Interviewer: The starting design is an antibody Fv against an AlpA family transcriptional regulator from Pseudomonadota.

The target reads: MQMDIDVATQRPHRLIRLAEVKYLSGLCRSAIYARIACGEFPAPRKLGRVSVWVEAEVDQWILDVAQTQKGGNL

The Fv reads: VH: QVQLVQSGAEVKKPGASVKVSCKASGYTFAKFPTHWVRQAPGQGLEWMGYIHVEVGIIKYNEKFRGKATMTSDTSASTAYMELSSLRSDDTAVYYCARADEDPLAFPYWGQGTTVTVSS VL: DIVMTQSPSTLSASVGDRVTITCKASQDIYGSLAWYQQKPGKAPKLLISDADDLESGVPSRFSGSGSGTEFTLTISSLQPDDFATYFCQQYKNFPRTFGQGTKLEIK

Predicted starting complex, target first:
């Protein structure tokens, strides 16, 4: 088998914290949590008292946002 | 202290409409969605939708789309739900509720508004 | 929509009994489950969030467990104040959905 799988899909390999979620999404904390409350951003998992996100879910959210943009109007 | 205070009981005839209010205090109204939940007599709870002023989203349970219209007055910290074309099976207690940011369960409920539709 | 199914629909028990109420979700809700108590003429009262986190001011005889699709609410020693209707609720997805309720009655 090729070491390089050309069409390999991203798998959830990372749990990330809020600081990285802000970096990846471009949103501030308040915008992230407001969207979570509305079902418009992936909710965190609890790891003890710490909130963590599945990176793949955040990445999918980014892709979904990009697909809904109007062509040429941005 | 978070409080949700609803308008009083209403008795309506079929075909009328009703507007229930939910006044919020103890928090910034626009920053949290206000949810609406109904309970028909002797029945369980049904989530109807929410309004989130700051994000600018209203989400309806599809079962109630066209029946319920959710609005708000941010200067009064008040959410509204209007029910149109009332039928007898719209007879229920209507609650407003709010979640914290995390968890998204409902620790805060209004006292409920009883709407009775009878001829 | 995620269907929440409670069992039993009615439970008769005596003061001092240990009771268990079950809630099943039609799909994985991980731990995004709440339990509410409701007395006649009153709004629901949140008892437990995230399947097993007891809300402040709720007596320690209440406990929750489970994950994925199956959850339980346990009352270890019933008190007179505990006779009420209990609802589970998922908040994993919209629409939010509730179980049909379990009425806990005095025997």
């Amino acid at each position: 088998m090729q070491m390089d799988i050309d069409v390999a899909t991203q798998r959830p390999h990372r749990l990330i914290r809020l600081a990285e979620v802000k970096y990846l999404s471009g949103l501030c904390r308040s915008a992230i949590y407001a969207r979570i409350a509305c079902g418009e951003f992936p909710a965190p998992r609890k790891l003890g008292r710490v909130s963590v996100w599945v990176e793949a879910e955040v990445d999918q959210w980014i892709l979904d946002v990009a697909q809904t943009q109007k062509g040429g109007n941005l | 202290q978070v409080q949700l205070v609803q308008s009083g009981a209403e008795v309506k005839k079929p075909g009328a409409s009703v507007k229930v209010s939910c006044k919020a205090s103890g928090y910034t109204f626009a920053k949290f969605p206000t949810h609406w939940v109904r309970q028909a007599p002797g029945q369980g709870l049904e989530w109807m939708g929410y309004i989130h002023v700051e994000v600018g989203i209203i989400k309806y349970n599809e079962k109630f789309r066209g029946k319920a219209t959710m609005t708000s007055d941010t200067s009064a910290s008040t959410a509204y739900m209007e029910l149109s074309s009332l039928r007898s099976d719209d007879t229920a207690v209507y609650y407003c509720a709010r979640a914290d940011e995390d968890p998204l369960a409902f620790p805060y409920w209004g006292q409920g508004t009883t709407v009775t539709v009878s001829s | 929509d995620i269907v929440m199914t409670q069992s039993p629909s009615t439970l008769s028990a005596s003061v001092g009994d240990r009771v268990t109420i079950t809630c099943k979700a039609s799909q994985d809700i991980y731990g995004s489950l709440a339990w509410y108590q409701q007395k006649p003429g009153k709004a629901p009262k949140l008892l437990i969030s995230d399947a097993d986190d007891l809300e402040s001011g709720v007596p320690s005889r209440f406990s929750g467990s489970g994950s994925g699709t199956e959850f339980t609410l346990t009352i270890s020693s019933l008190q007179p104040d505990d006779f009420a209707t209990y609802f589970c609720q998922q908040y994993k997805n919209f629409p939010r959905t509730f179980g049909q309720g379990t009425k806990l009655e005095i025997k």

How does it sit?

Designer: It gathers around a target helix. VH Pro33 and Leu104 meet target Ala37, while VH Tyr50, His52 and Val55 join VL Phe94 around target Cys38. Acidic Fv residues pair with target Arg29 and Lys46. All structures and outcomes here are a model's predictions, plausible but unconfirmed by measurement. Numbering runs sequentially along each chain, and each round is compared with the reference, the best design so far.

Interviewer: What does VL F94W do?

Designer: VL Phe94 rests against target Cys38 and Gly39. With tryptophan, computed binding goes down. No reliable pose emerges, though the larger ring may be too bulky for the end of the helix.

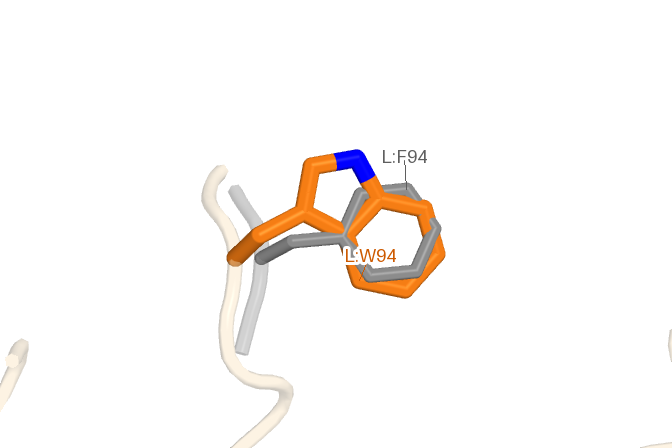
VL F94W is overlaid with the old side chain in gray and the new in orange, with no target residue (blue in other close-ups) near enough to draw. Each close-up shows one of several predicted models, with close polar atoms joined by dashes; the discussion ignores those that don't recur across predictions.

Interviewer: And VL F94R?

Designer: Arginine replaces the same ring beside target Cys38 and Gly39, and predicted affinity falls. The pose is uncertain. A flexible, charged chain probably substitutes poorly for a flat, nonpolar face.

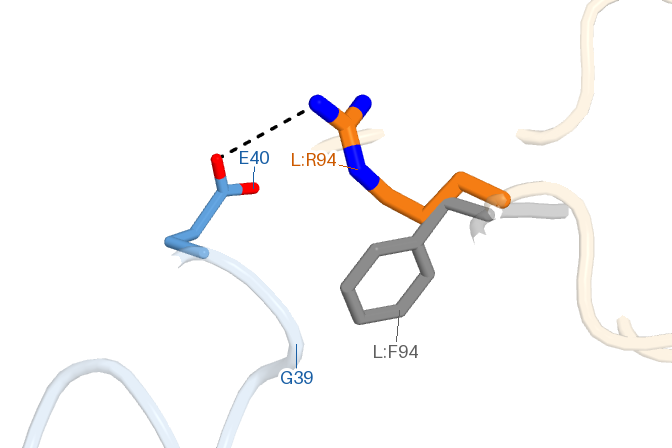
VL F94R is overlaid near target Gly39 and Glu40.

Interviewer: What about VH L104W?

Designer: VH Leu104 lies against target Ile36 and Ala37. The change is predicted to diminish binding. The Fv has no dependable placement, so crowding by tryptophan is only a guess.

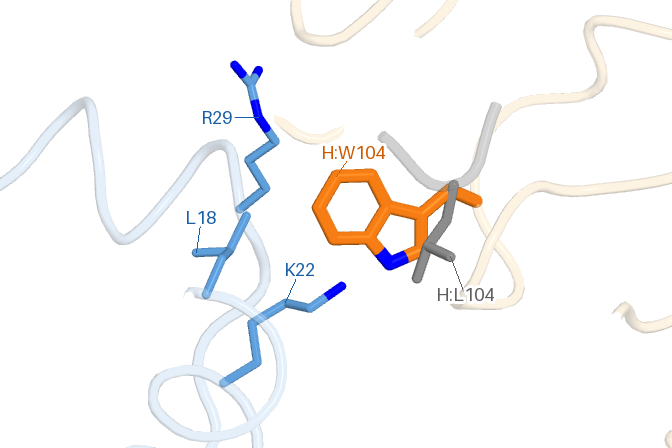
VH L104W is overlaid near target Leu18, Lys22 and Arg29.

Interviewer: How does VH Y50V + VL D50T fare?

Designer: VH Tyr50 touches target Cys38 and hydrogen-bonds to its backbone, while VL Asp50 forms a salt bridge with target Lys46. The pair is computed to be unfavorable, and the pose is unresolved. Losing either interaction could be responsible.

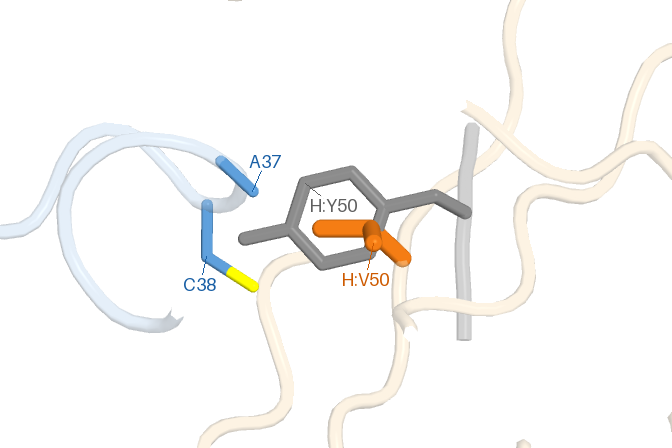
VH Y50V appears with target Ala37 and Cys38.

Interviewer: What happens with VH D102Y?

Designer: VH Asp102 also forms a salt bridge with target Lys46. Computed binding goes up, making this the reference. The tyrosine lies against target Pro44 and Lys46, suggesting that reaching more surface is worth more here than aspartate's charge pairing.

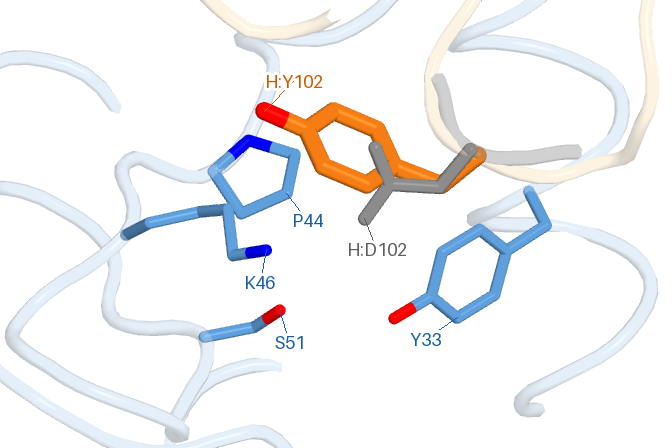
VH D102Y appears with target Tyr33, Pro44, Lys46 and Ser51.

Interviewer: On that background, what about VH L104M + VL F94E?

Designer: These replace the leucine at target Ile36 and Ala37 and the phenylalanine at target Cys38 and Gly39. Predicted affinity falls sharply, with no trustworthy pose. Putting a charge at a nonpolar contact may be costly, but the methionine's share cannot be separated.

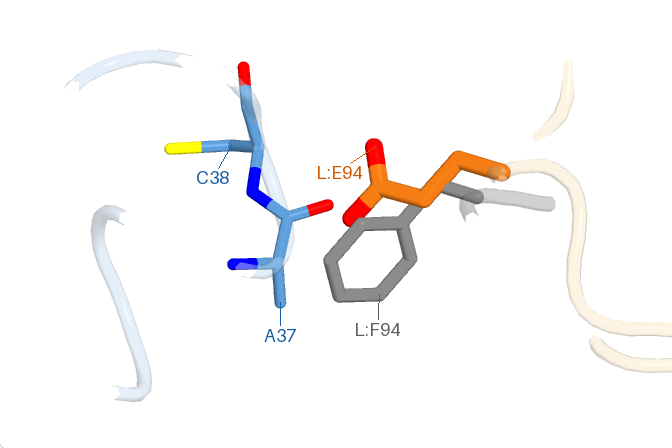
VL F94E is overlaid near target Ala37 and Cys38.

Interviewer: And VH P103E?

Designer: VH Pro103 has no consistent contact with the target. The change is computed to be strongly unfavorable and leaves the placement uncertain. Contacts don't explain this. Proline restricts the backbone, so it may hold CDR-H3 in a shape that presents its neighbors to the target.

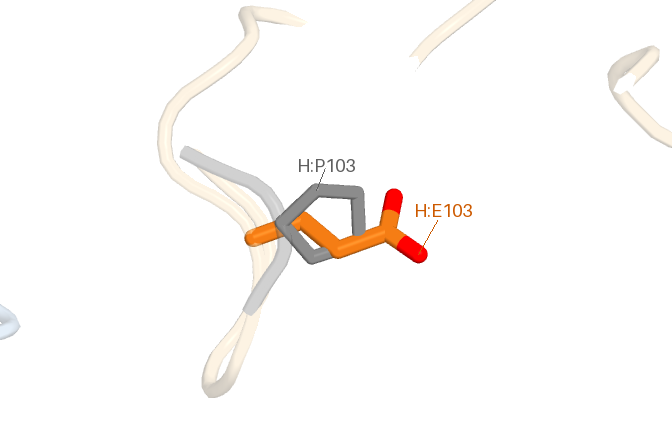
VH P103E is overlaid, with no target residue near enough to draw.

Interviewer: What comes of VH Y50F + VH Y102E?

Designer: VH Tyr50 hydrogen-bonds to the backbone of target Cys38, and VH Tyr102 touches target Pro44 and Lys46. Together the changes are predicted to boost binding, and both enter the reference. VH Phe50 still touches Cys38, whose backbone now bonds to VH Lys59. VH Glu102 hydrogen-bonds to target Tyr33 and Ser51 and rests against Tyr33 and Pro44, while VH Leu104 eases off target Ile36. Glutamate may reach partners that the shorter aspartate cannot, but neither change can be credited alone.

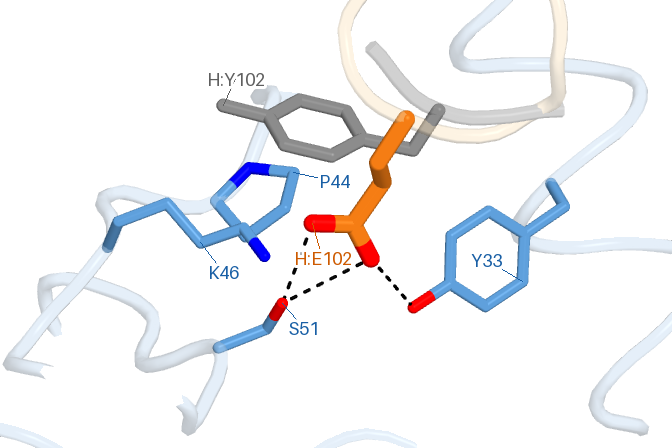
VH Y102E appears with target Tyr33, Pro44, Lys46 and Ser51.

Interviewer: How does VL F94D compare with that reference?

Designer: VL Phe94 still covers target Cys38 and Gly39. Computed binding goes down steeply, and no clear pose results. A short, charged side chain probably cannot replace the ring's packing.

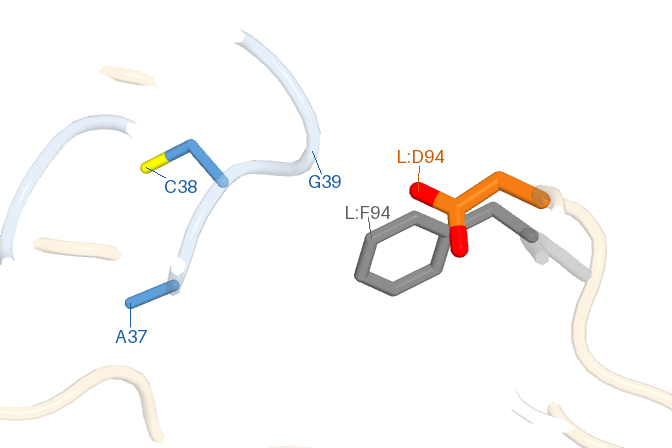
VL F94D appears with target Ala37, Cys38 and Gly39.

Interviewer: And VL F94V?

Designer: This puts a smaller nonpolar residue where the ring meets target Cys38 and Gly39. Predicted affinity falls a long way. The pose is unreliable, but nonpolar character alone seems insufficient without phenylalanine's reach and shape.

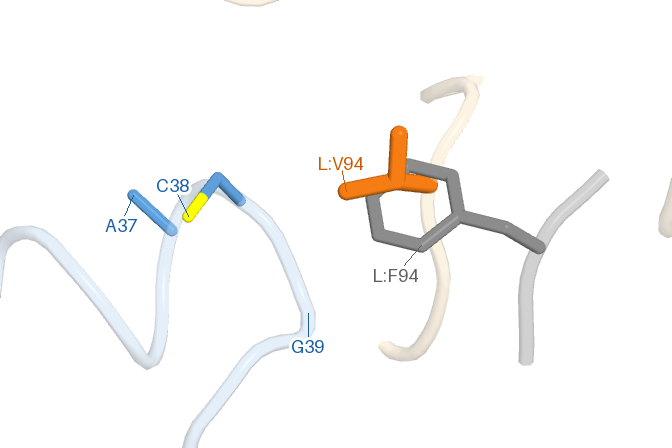
VL F94V appears with target Ala37, Cys38 and Gly39.

Interviewer: What does VH E101V do?

Designer: VH Glu101 forms a salt bridge with target Arg29 and leans on target Tyr33. The change is computed to be unfavorable. Valine keeps the Tyr33 contact but loses the bridge, which is the likely cost.

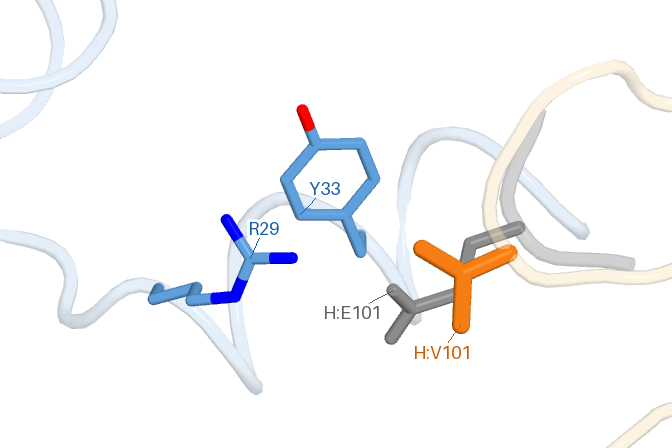
VH E101V appears with target Arg29 and Tyr33.

Interviewer: And VH E101I?

Designer: Isoleucine replaces the same glutamate at target Arg29 and Tyr33, and computed binding goes down. It touches Tyr33 without pairing with Arg29, and VH Glu102 loses contact with target Pro44. Both substitutions point to a need for the negative charge.

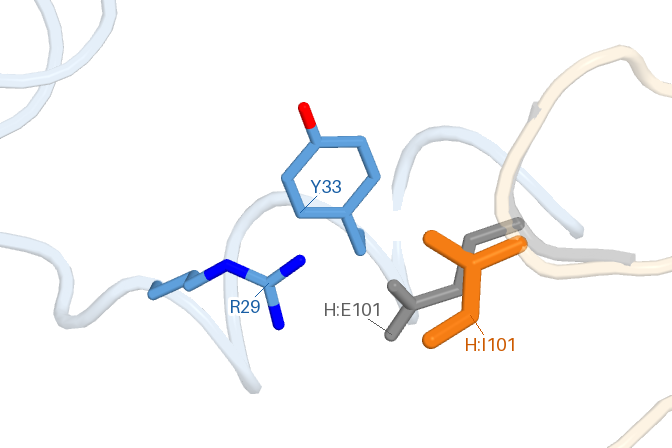
VH E101I appears with target Arg29 and Tyr33.

Interviewer: What about VL D50Y?

Designer: In the current reference, VL Asp50 only grazes target Lys46. Predicted affinity rises, and the change is carried forward. The tyrosine settles against Lys46. Lysine has a long hydrocarbon stem beneath its charge, and a ring plausibly uses that surface better than a loosely engaged aspartate does.

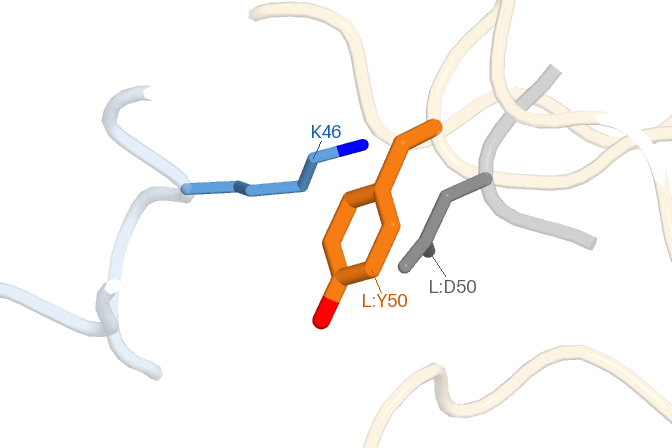
VL D50Y appears with target Lys46.

Interviewer: How does VH I57L + VL Y50D turn out?

Designer: VH Ile57 touches target Cys38 and Glu40, and VL Tyr50 lies against target Lys46. The combination is predicted to diminish binding. Leucine keeps the same partners, and aspartate forms a salt bridge with Lys46. Undoing the previous round could account for the loss, even with that bridge, so the leucine's own effect is unclear.

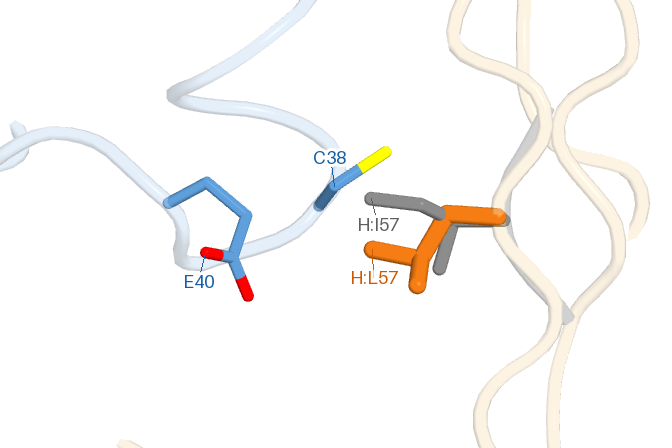
VH I57L appears with target Cys38 and Glu40.

Interviewer: What happens with VH H52L?

Designer: VH His52 sits against target Cys38. Computed binding goes down markedly. Leucine only brushes target Ala34 and Cys38, VH Val55 loses both of those partners, and VH Ile57 loses target Glu40, although VH Leu104 regains target Ile36. The flat histidine ring may help seat the whole of CDR-H2.

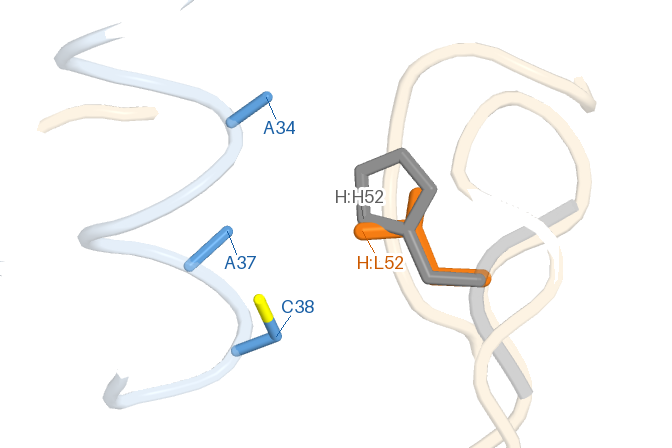
VH H52L appears with target Ala34, Ala37 and Cys38.

Interviewer: And VH F50Y + VH V55L?

Designer: VH Phe50 touches target Cys38, and VH Val55 spans target Ala34 and Cys38. Predicted affinity falls. The tyrosine recovers its hydrogen bond to the Cys38 backbone as VH Lys59 loses its own. Leucine touches target Ala34 and Arg35, and VH Ile57 leaves target Glu40. The hydroxyl may compete with the lysine, or the leucine may displace the loop; this round cannot tell which matters.

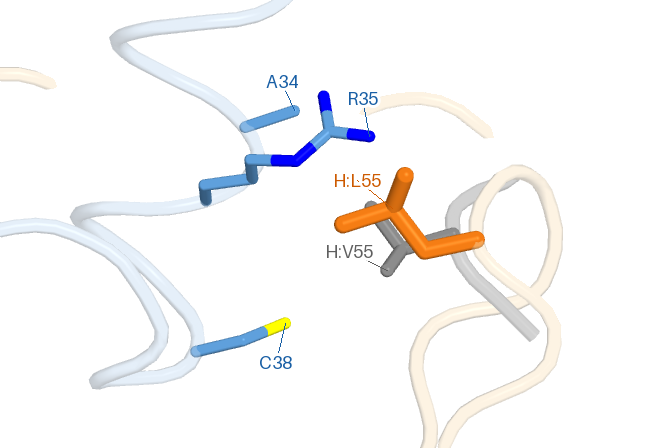
VH V55L appears with target Ala34, Arg35 and Cys38.

Interviewer: What does VH L104V do?

Designer: VH Leu104 now makes only faint contact with target Ile36 and Ala37. The change is predicted to diminish binding greatly. Valine skims the same residues, so the contacts offer no explanation. Leucine's particular shape may support CDR-H3 or its fit against VL.

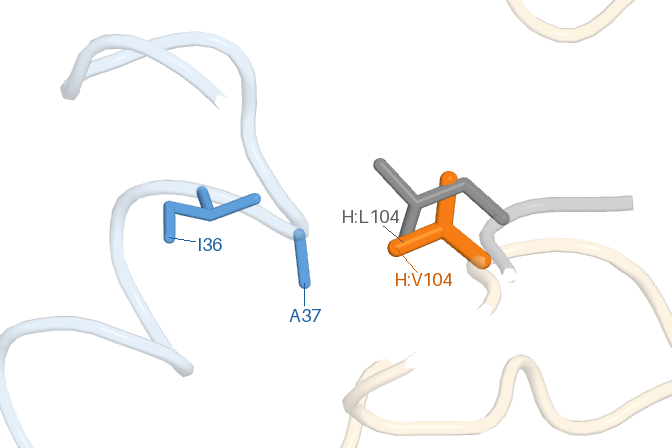
VH L104V appears with target Ile36 and Ala37.

Interviewer: And VL F94T?

Designer: Threonine replaces the ring over target Cys38 and Gly39, which is computed to be highly unfavorable. No convincing pose emerges. Being small and polar, threonine probably supplies too little packing surface.

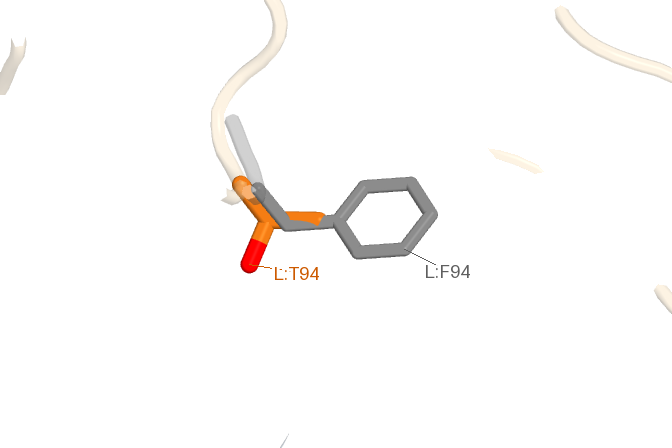
VL F94T is overlaid, with no target residue near enough to draw.

Interviewer: Which design comes out best overall?

Designer: The one carrying VH Y50F + VH D102E + VL D50Y relative to the start. Its predicted affinity is far higher, and its interface is modelled with confidence.

It reads: VH: QVQLVQSGAEVKKPGASVKVSCKASGYTFAKFPTHWVRQAPGQGLEWMGFIHVEVGIIKYNEKFRGKATMTSDTSASTAYMELSSLRSDDTAVYYCARADEEPLAFPYWGQGTTVTVSS VL: DIVMTQSPSTLSASVGDRVTITCKASQDIYGSLAWYQQKPGKAPKLLISYADDLESGVPSRFSGSGSGTEFTLTISSLQPDDFATYFCQQYKNFPRTFGQGTKLEIK

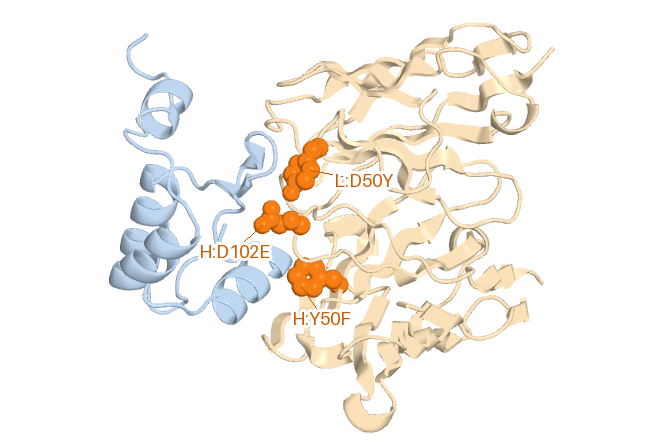
The whole final complex shows the target in pale blue and the Fv in pale orange, with side chains that differ from the start as orange spheres.

Interviewer: So what does this target want from a binder?

Designer: The predictions favor a close, largely nonpolar fit around target Ala37, Cys38 and Gly39. VH Pro33, Phe50, His52, Val55 and Ile57 provide it together with VL Phe94, while VH Lys59 hydrogen-bonds to the Cys38 backbone. The evidence is strongest for phenylalanine at VL 94, where larger, smaller and charged replacements all lower computed binding. Histidine is also strongly preferred to leucine at VH 52.

In CDR-H3, they favor glutamate at VH 101 to pair with target Arg29. Glutamate at VH 102 reaches target Tyr33 and Ser51, although its advantage appears only alongside VH Phe50. Target Lys46 suits an aromatic ring at VL 50, with VL Asp53 supplying a salt bridge and VL Tyr30 resting on neighboring target Arg45.

They argue against trading VH Glu101 for a nonpolar residue, and against disturbing VH Pro103 or Leu104, which seem to matter despite little direct contact. Charge pairing is best judged site by site: it appears valuable at target Arg29, while at target Lys46 tyrosine outperforms aspartate in predicted binding at both VH 102 and VL 50.